# Side-chain replacements in a minibinder against a Uup C-terminal domain protein

The target was an ABC transporter Uup C-terminal domain-containing protein from a Desulfobacteraceae bacterium.

Target sequence: MEEYPGNLNEYYDHLERIAKTSSEGPDKKQSQVLSSRDKKSRRAQKRQEAERRHLIRATLKPIQEKLVVLEERISDLEKRQKELETILSDPGIFSDKNKSPLFLNEYKEVREKLIELIARWEFAQDQLESTKRGLGI

Starting minibinder, 63 residues: MSRERLSRREKAILYGSFLAAGELDPEEAYRLVVGPEDAERFRRDPREFSEIFEEFLREAPAA

Backbone model:
Amino acid sequence: MEEYPGNLNEYYDHLERIAKTSSEGPDKKQSQVLSSRDKKSRRAQKRQEAERRHLIRATLKPIQEKLVVLEERISDLEKRQKELETILSDPGIFSDKNKSPLFLNEYKEVREKLIELIARWEFAQDQLESTKRGLGI
Amino acid sequence: MSRERLSRREKAILYGSFLAAGELDPEEAYRLVVGPEDAERFRRDPREFSEIFEEFLREAPAA
């Protein structure tokens, strides 16, 4: 029986303290002697990393916003498609020669739009993945 | 990609409905309703699917 006898979170905290102590031990003196040139270089590197993260977010955002809109439109049409399938699965609707053609035409229009929007969604997903690869993420 | 949303029965009903109403020709109905996988089966044995649609219409309530 090899169960850890304490809280799992306490175990992870313990591992984290071990890793932290290990990294602190050897460099107490070196942190005090860092040159101002090294601090300036480290600060410039952090600034470049922050600017890169901002650029990545700004580059991806328009694609992600397009996907949100497409997914909402697709979801609304899928809901309507399901409603129409329920209506059109009732044999009684086909006795109503005035309403059944209207529901059939709406179902056709919903299907055509879904096929179009799903193709646009797939293209935008490929665009997102290609853009991420170009950014190295 | 597309989920299995429509059963074979539902495809037969919708396909038959579009043809009976004259809203789609057979190839458009295959594309919009049946999908390419089932379209070959519908073309090869249309009698099975028309029988499903005819049974569905007979289920309509009397006046």

Nothing was measured at the bench: all structures and effects on binding were computed.

The site was a mostly helical surface, with target Leu88, Pro91, Phe94, Leu104 and Tyr107 among polar neighbours such as Glu85, Ser89, Lys108 and Arg111. The starting binder met it with helices 1, 2 and 4 and nearby loops. Each variant was made from and compared with the reference, meaning the best design so far, initially the starting sequence.

## Leu32Gln

Carrying Leu32Gln, the binder formed a weaker predicted interaction than the reference. Leu32, in binder helix 2, had packed against target Arg111 and Glu112, with a backbone hydrogen bond to Arg111. The variant could not be placed reliably, but glutamine keeps the same backbone, so poorer nonpolar packing was a plausible cause.

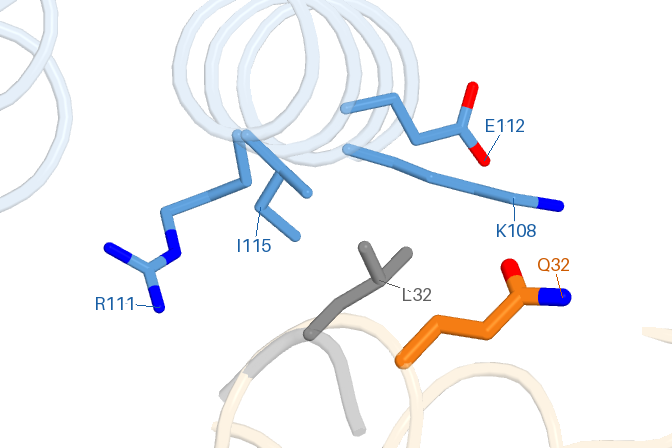
Leu32Gln near target Lys108, Arg111, Glu112 and Ile115, with the old side chain gray, the new one orange and target residues blue. Dashes in these pictures mark polar contacts in a single prediction; a bond that most other predictions lack is treated as absent in the text.

## Phe18Asp/Phe56Trp

The Phe18Asp/Phe56Trp form was predicted to perform worse than the reference. Binder Phe18 (helix 1) had rested on target Leu104, Tyr107 and Lys108, and binder Phe56 (helix 4) on target Ser89, Asp90, Pro91 and Phe94. No dependable pose emerged. Either a charge on a greasy patch or the larger ring could have been responsible.

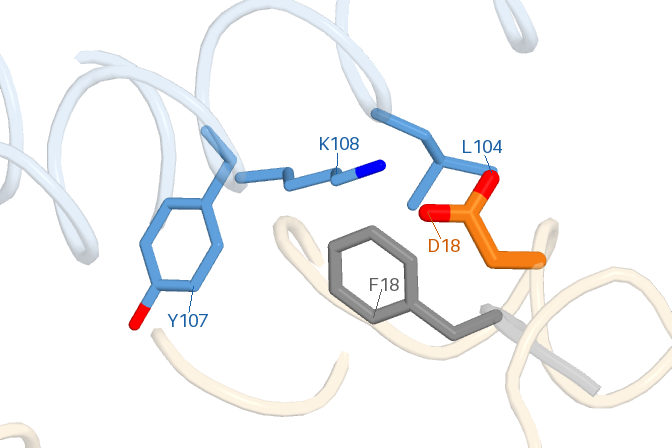
Phe18Asp laid onto the reference pose, beside target Leu104, Tyr107 and Lys108.

## Phe18Trp/Ala60Ser

With Phe18Trp/Ala60Ser, the modelled binder underperformed the reference, and its placement was uncertain. Tryptophan may have been too bulky for the patch around target Tyr107, while serine added polarity where binder loop residue Ala60 had touched target Pro91. The two effects could not be separated.

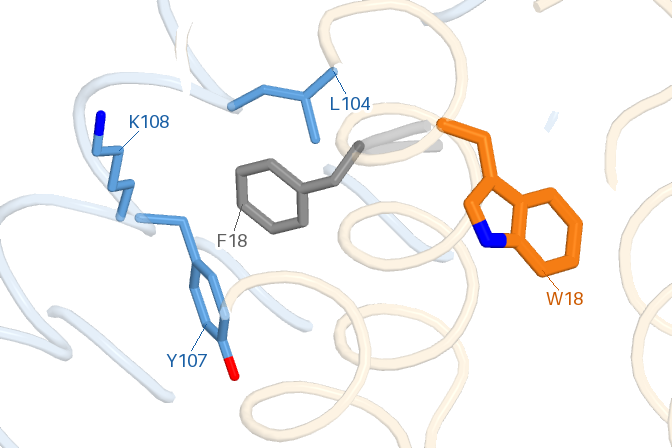
Phe18Trp overlaid on the reference pose, with target Leu104, Tyr107 and Lys108.

## Leu57Pro

In the Leu57Pro variant, predicted recognition of the target was poorer than in the reference. Binder Leu57 had leaned on target Phe94. Proline probably cost that contact and strained helix 4, though there was no trustworthy pose to check.

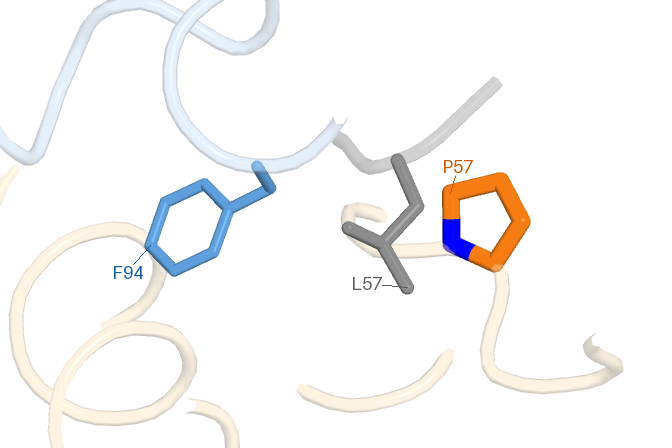
Leu57Pro placed on the reference pose, next to target Phe94.

## Arg5Lys

Arg5Lys gave a weaker computed interaction than the reference, with no clear binding mode. Arg5, in binder helix 1, had only grazed target Glu78 and Gln81, and lysine kept its charge. The contacts did not explain the loss.

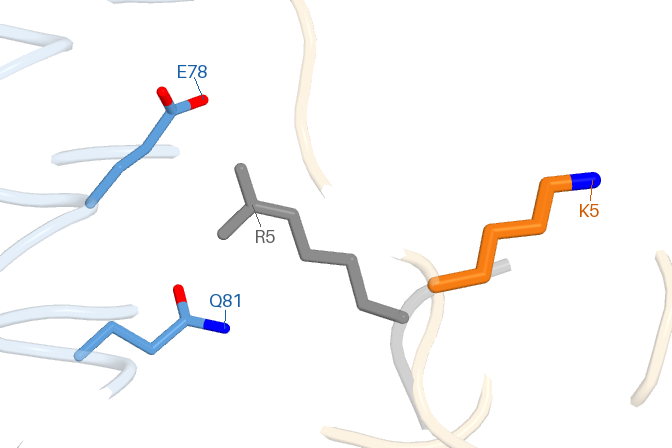
Arg5Lys near target Glu78 and Gln81.

## Leu57Ala

The Leu57Ala form fared worse than the reference in the prediction, and its pose was unresolved. Alanine suits helices, so backbone strain could hardly explain both this result and the proline one. The likelier common cause was losing leucine's reach to target Phe94.

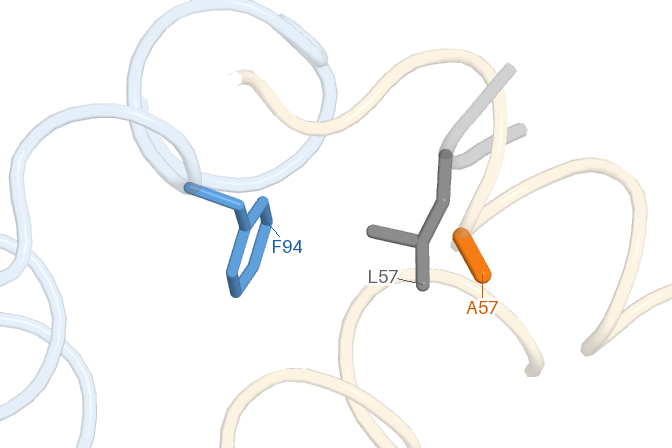
Leu57Ala superimposed on the reference pose, beside target Phe94.

## Ile13Glu/Phe18Leu

With Ile13Glu/Phe18Leu, the binder was predicted to underperform the reference. In helix 1, Ile13 had brushed target Leu88, while Phe18 had covered target Leu104, Tyr107 and Lys108. The variant had no reliable placement, and either the added charge or the missing ring might have hurt.

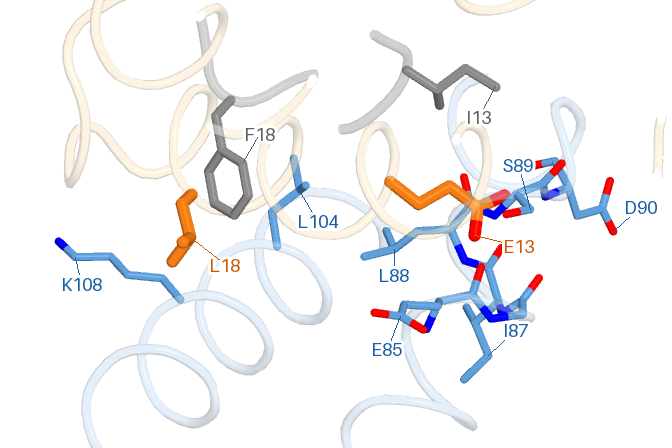
Ile13Glu/Phe18Leu laid onto the reference pose, with target residues including Glu85, Leu88, Leu104 and Lys108.

## Glu23Leu/Phe56Leu

Modelled recognition was poorer with Glu23Leu/Phe56Leu than in the reference. Binder loop residue Glu23 had lightly touched target Asn105 and Lys108, so a weak charge attraction may have gone. Leucine at binder position 56 also offered less surface for target Pro91 and Phe94. Without a dependable pose, both remained guesses.

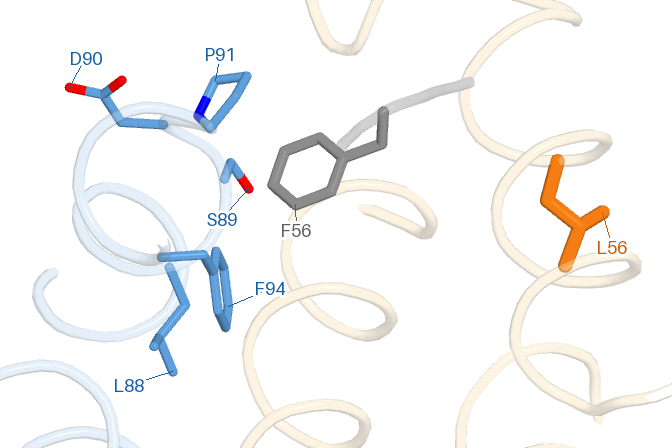
Phe56Leu overlaid on the reference pose, with target Leu88 to Pro91 and Phe94.

## Arg5Ser

Carrying Arg5Ser, the binder was expected to interact more weakly than the reference. Serine removed both length and charge near target Glu78 and Gln81, but the faint original contacts and an uncertain new pose left the cause open.

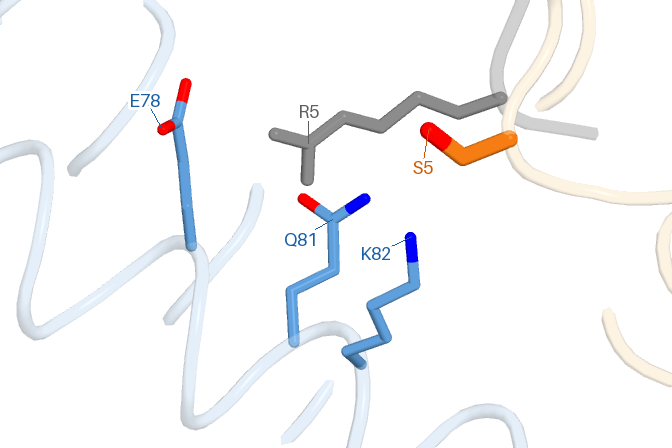
Arg5Ser placed on the reference pose, near target Glu78, Gln81 and Lys82.

## Ile13Glu

The Ile13Glu form performed worse than the reference in the model, so this replacement was unfavorable even without Phe18Leu. No firm pose was found. Binder Ile13 had hardly touched target Leu88, so repulsion from nearby target Glu85 or Asp90 may have mattered more than lost packing.

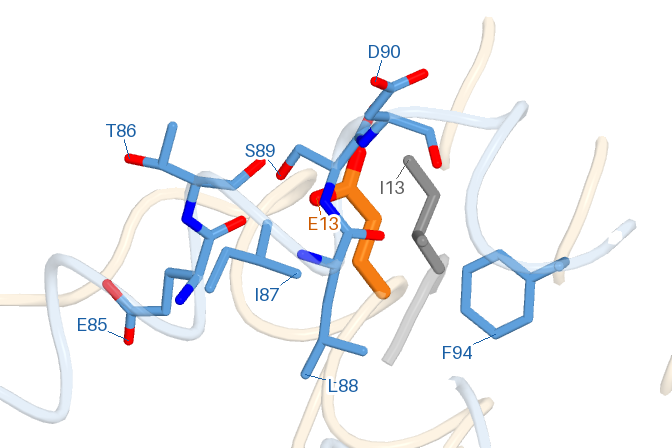
Ile13Glu superimposed on the reference pose, with target Glu85 to Asp90 and Phe94.

## Ala60Pro

With Ala60Pro, the binder fell short of the reference in predicted binding and could not be positioned with confidence. Proline restricts the backbone, and may have bent the binder loop away from its contact with target Pro91.

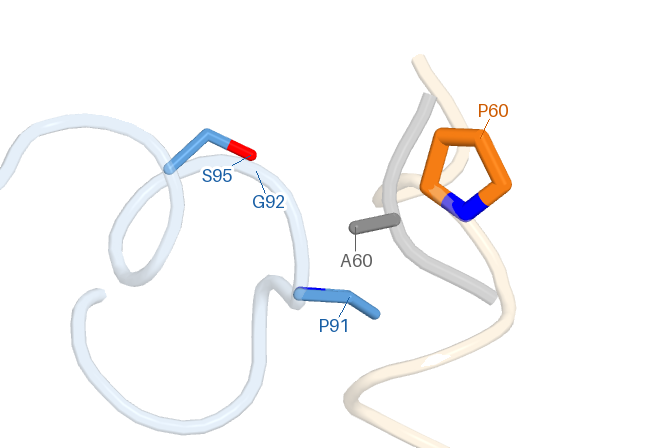
Ala60Pro laid onto the reference pose, beside target Pro91, Gly92 and Ser95.

## Leu6Gln/Val33Pro

In the Leu6Gln/Val33Pro variant, computed recognition was poorer than in the reference. Binder Leu6 had packed against target Glu85, and binder Val33 had skimmed target Tyr107. Proline could have distorted helix 2 beside binder Leu32, but the pose was uncertain and neither replacement was tried alone.

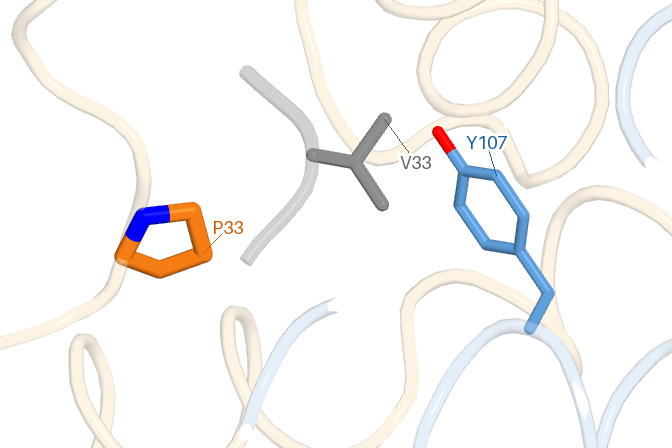
Val33Pro overlaid on the reference pose, next to target Tyr107.

## Arg5Asp

Arg5Asp weakened the predicted interaction relative to the reference, again without a settled pose. Aspartate might have repelled target Glu78, but lysine and serine had also lost ground. That suggested a preference for arginine itself in this design, which its slight contacts did not account for.

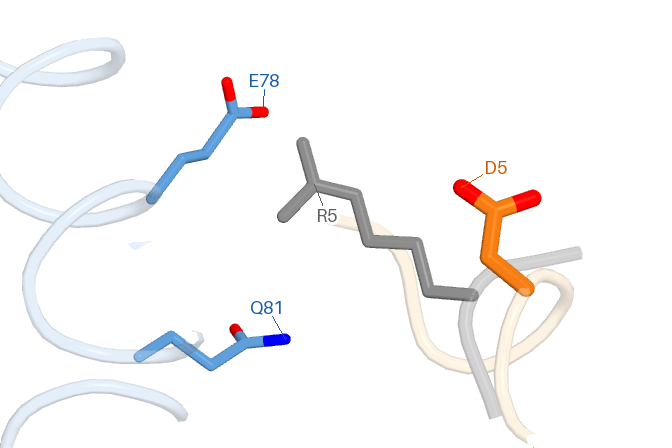
Arg5Asp placed on the reference pose, near target Glu78 and Gln81.

## Phe56Tyr

The Phe56Tyr form was predicted to perform better than the reference, and took its place. Tyrosine kept the ring's contacts with target Ser89, Asp90, Pro91 and Phe94, and added hydrogen bonds to the target backbone at Leu88 and Asp90. A ring tipped with a hydroxyl seemed well suited to a nonpolar patch edged by exposed backbone.

Elsewhere, binder Arg5 gained a salt bridge with target Glu85 but also approached the like charge of target Arg111. Binder Ser17 lost its contact with target Phe94.

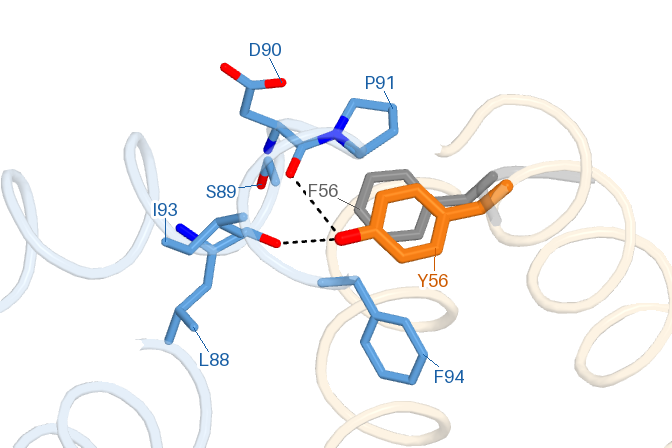
Phe56Tyr among target Leu88 to Pro91, Ile93 and Phe94.

## Leu14Ile/Ala60Val

With Leu14Ile/Ala60Val, the modelled binder outperformed the Tyr56 reference, and both replacements were carried forward. In helix 1, Ile14 kept leucine's contacts with target Leu88 and Tyr107 and also reached Glu85. Binder Val60 only grazed target Pro91, where alanine had packed against it.

The pose shifted, bringing binder Ile13 onto target Ser89 and Pro91, and binder Ser17 back onto target Phe94. Binder Tyr56 lost its hydrogen bond to target Leu88 and its packing with Asp90 and Pro91. Closer seating of helix 1 may have outweighed those losses, but neither replacement could be credited alone.

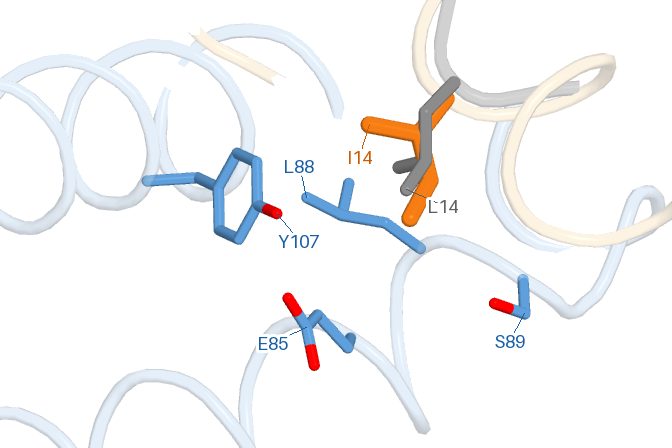
Leu14Ile beside target Glu85, Leu88, Ser89 and Tyr107.

## Glu10Arg/Phe53Tyr

In the Glu10Arg/Phe53Tyr variant, predicted recognition was greatly improved over the reference, and it became the new one. In binder helix 1, Glu10 had scarcely reached target Ser89, whereas Arg10 lay against both Glu85 and Ser89. In helix 4, Phe53 had made no steady target contact, whereas Tyr53 met target Phe94.

The pose moved again. Binder Lys11 settled against target Glu85, and binder Tyr56 hydrogen-bonded to the backbone of target Ser89 while resting on Phe94. Binder Arg5 gave up its contact with target Gln81 and its salt bridge with Glu85, but also drew clear of Arg111.

Swapping negative for positive charge near target Glu85 plausibly helped, although Arg10 showed no salt bridge. Fuller coverage of target Phe94 may also have helped, and the shares were unknown.

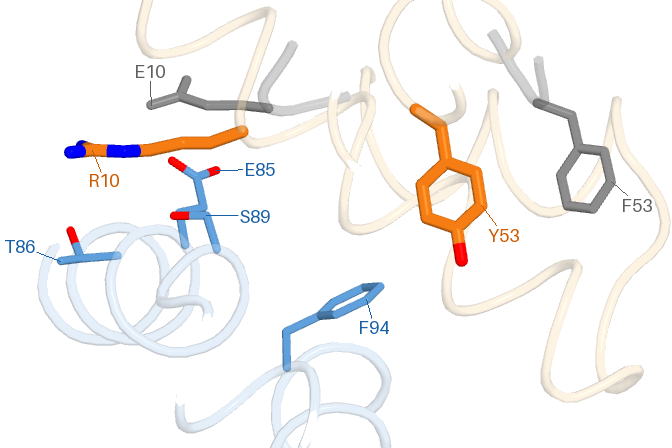
Glu10Arg/Phe53Tyr with target Glu85, Thr86, Ser89 and Phe94.

## Glu37Arg/Tyr56Lys

Carrying Glu37Arg/Tyr56Lys, the binder formed a weaker predicted interaction than the reference, so neither replacement was kept. Glu37, in binder helix 3, had lacked a steady contact, while Arg37 formed a salt bridge with target Glu122. Binder Lys56, like tyrosine, bonded to the backbone of target Ser89 and touched Phe94. The contacts therefore did not explain the decline, though a flexible lysine may have covered Phe94 less well than a ring.

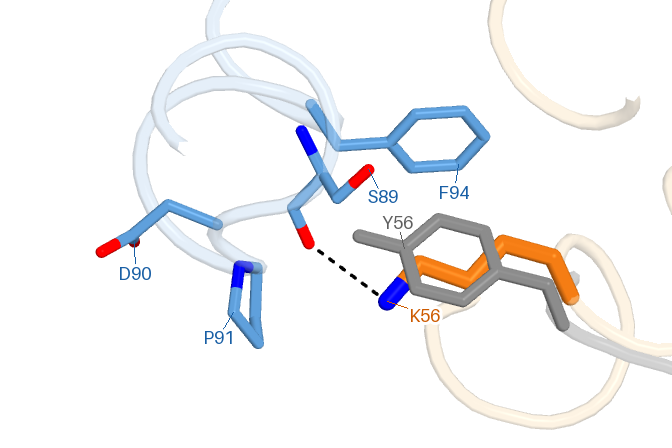
Tyr56Lys near target Ser89, Asp90, Pro91 and Phe94.

## The final design

The best design carried Glu10Arg/Leu14Ile/Phe53Tyr/Phe56Tyr/Ala60Val. It was predicted to bind far better than the start, with a confidently modelled interface.

Final sequence: MSRERLSRRRKAIIYGSFLAAGELDPEEAYRLVVGPEDAERFRRDPREFSEIYEEYLREVPAA

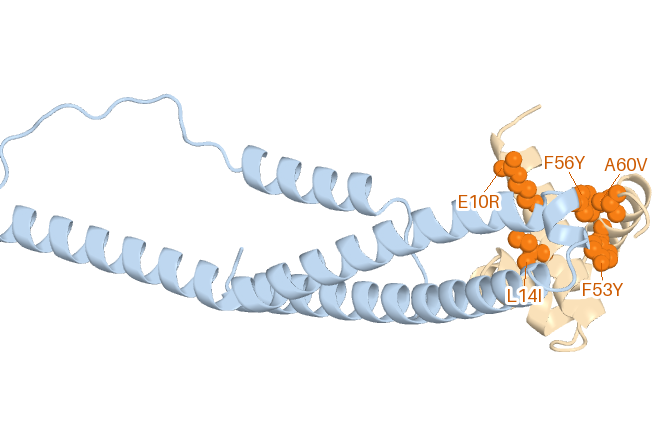
The whole final complex, with the target pale blue, the binder pale orange and side chains that differ from the start as orange spheres.

## What this target wants from a binder

The predictions favored surrounding target Phe94 with rings and aliphatic side chains, here binder Ile13, Tyr53, Tyr56, Leu57 and Val60. Tyrosine at binder position 56, combining packing with a hydrogen bond to the target backbone, was the only gain traced to a single replacement.

Across target Leu88, Leu104 and Tyr107, they favored a largely nonpolar helix face built from binder Ile14, Ser17 and Phe18. Binder Leu32 and Pro36 extended the interface toward target Arg111 and Ile115. Near target Glu85, the best design offered long, positive side chains at binder positions 10 and 11.

The predictions disfavored glutamate at binder position 13, glutamine at 32, alanine or proline at 57, and proline at 60. Every variant that replaced binder Phe18 or removed the ring at 56 also did worse, although each carried a second replacement. Binder Arg5 tolerated none of the replacements tried in the starting design, yet lay outside the final interface, so such preferences are worth rechecking whenever the pose moves.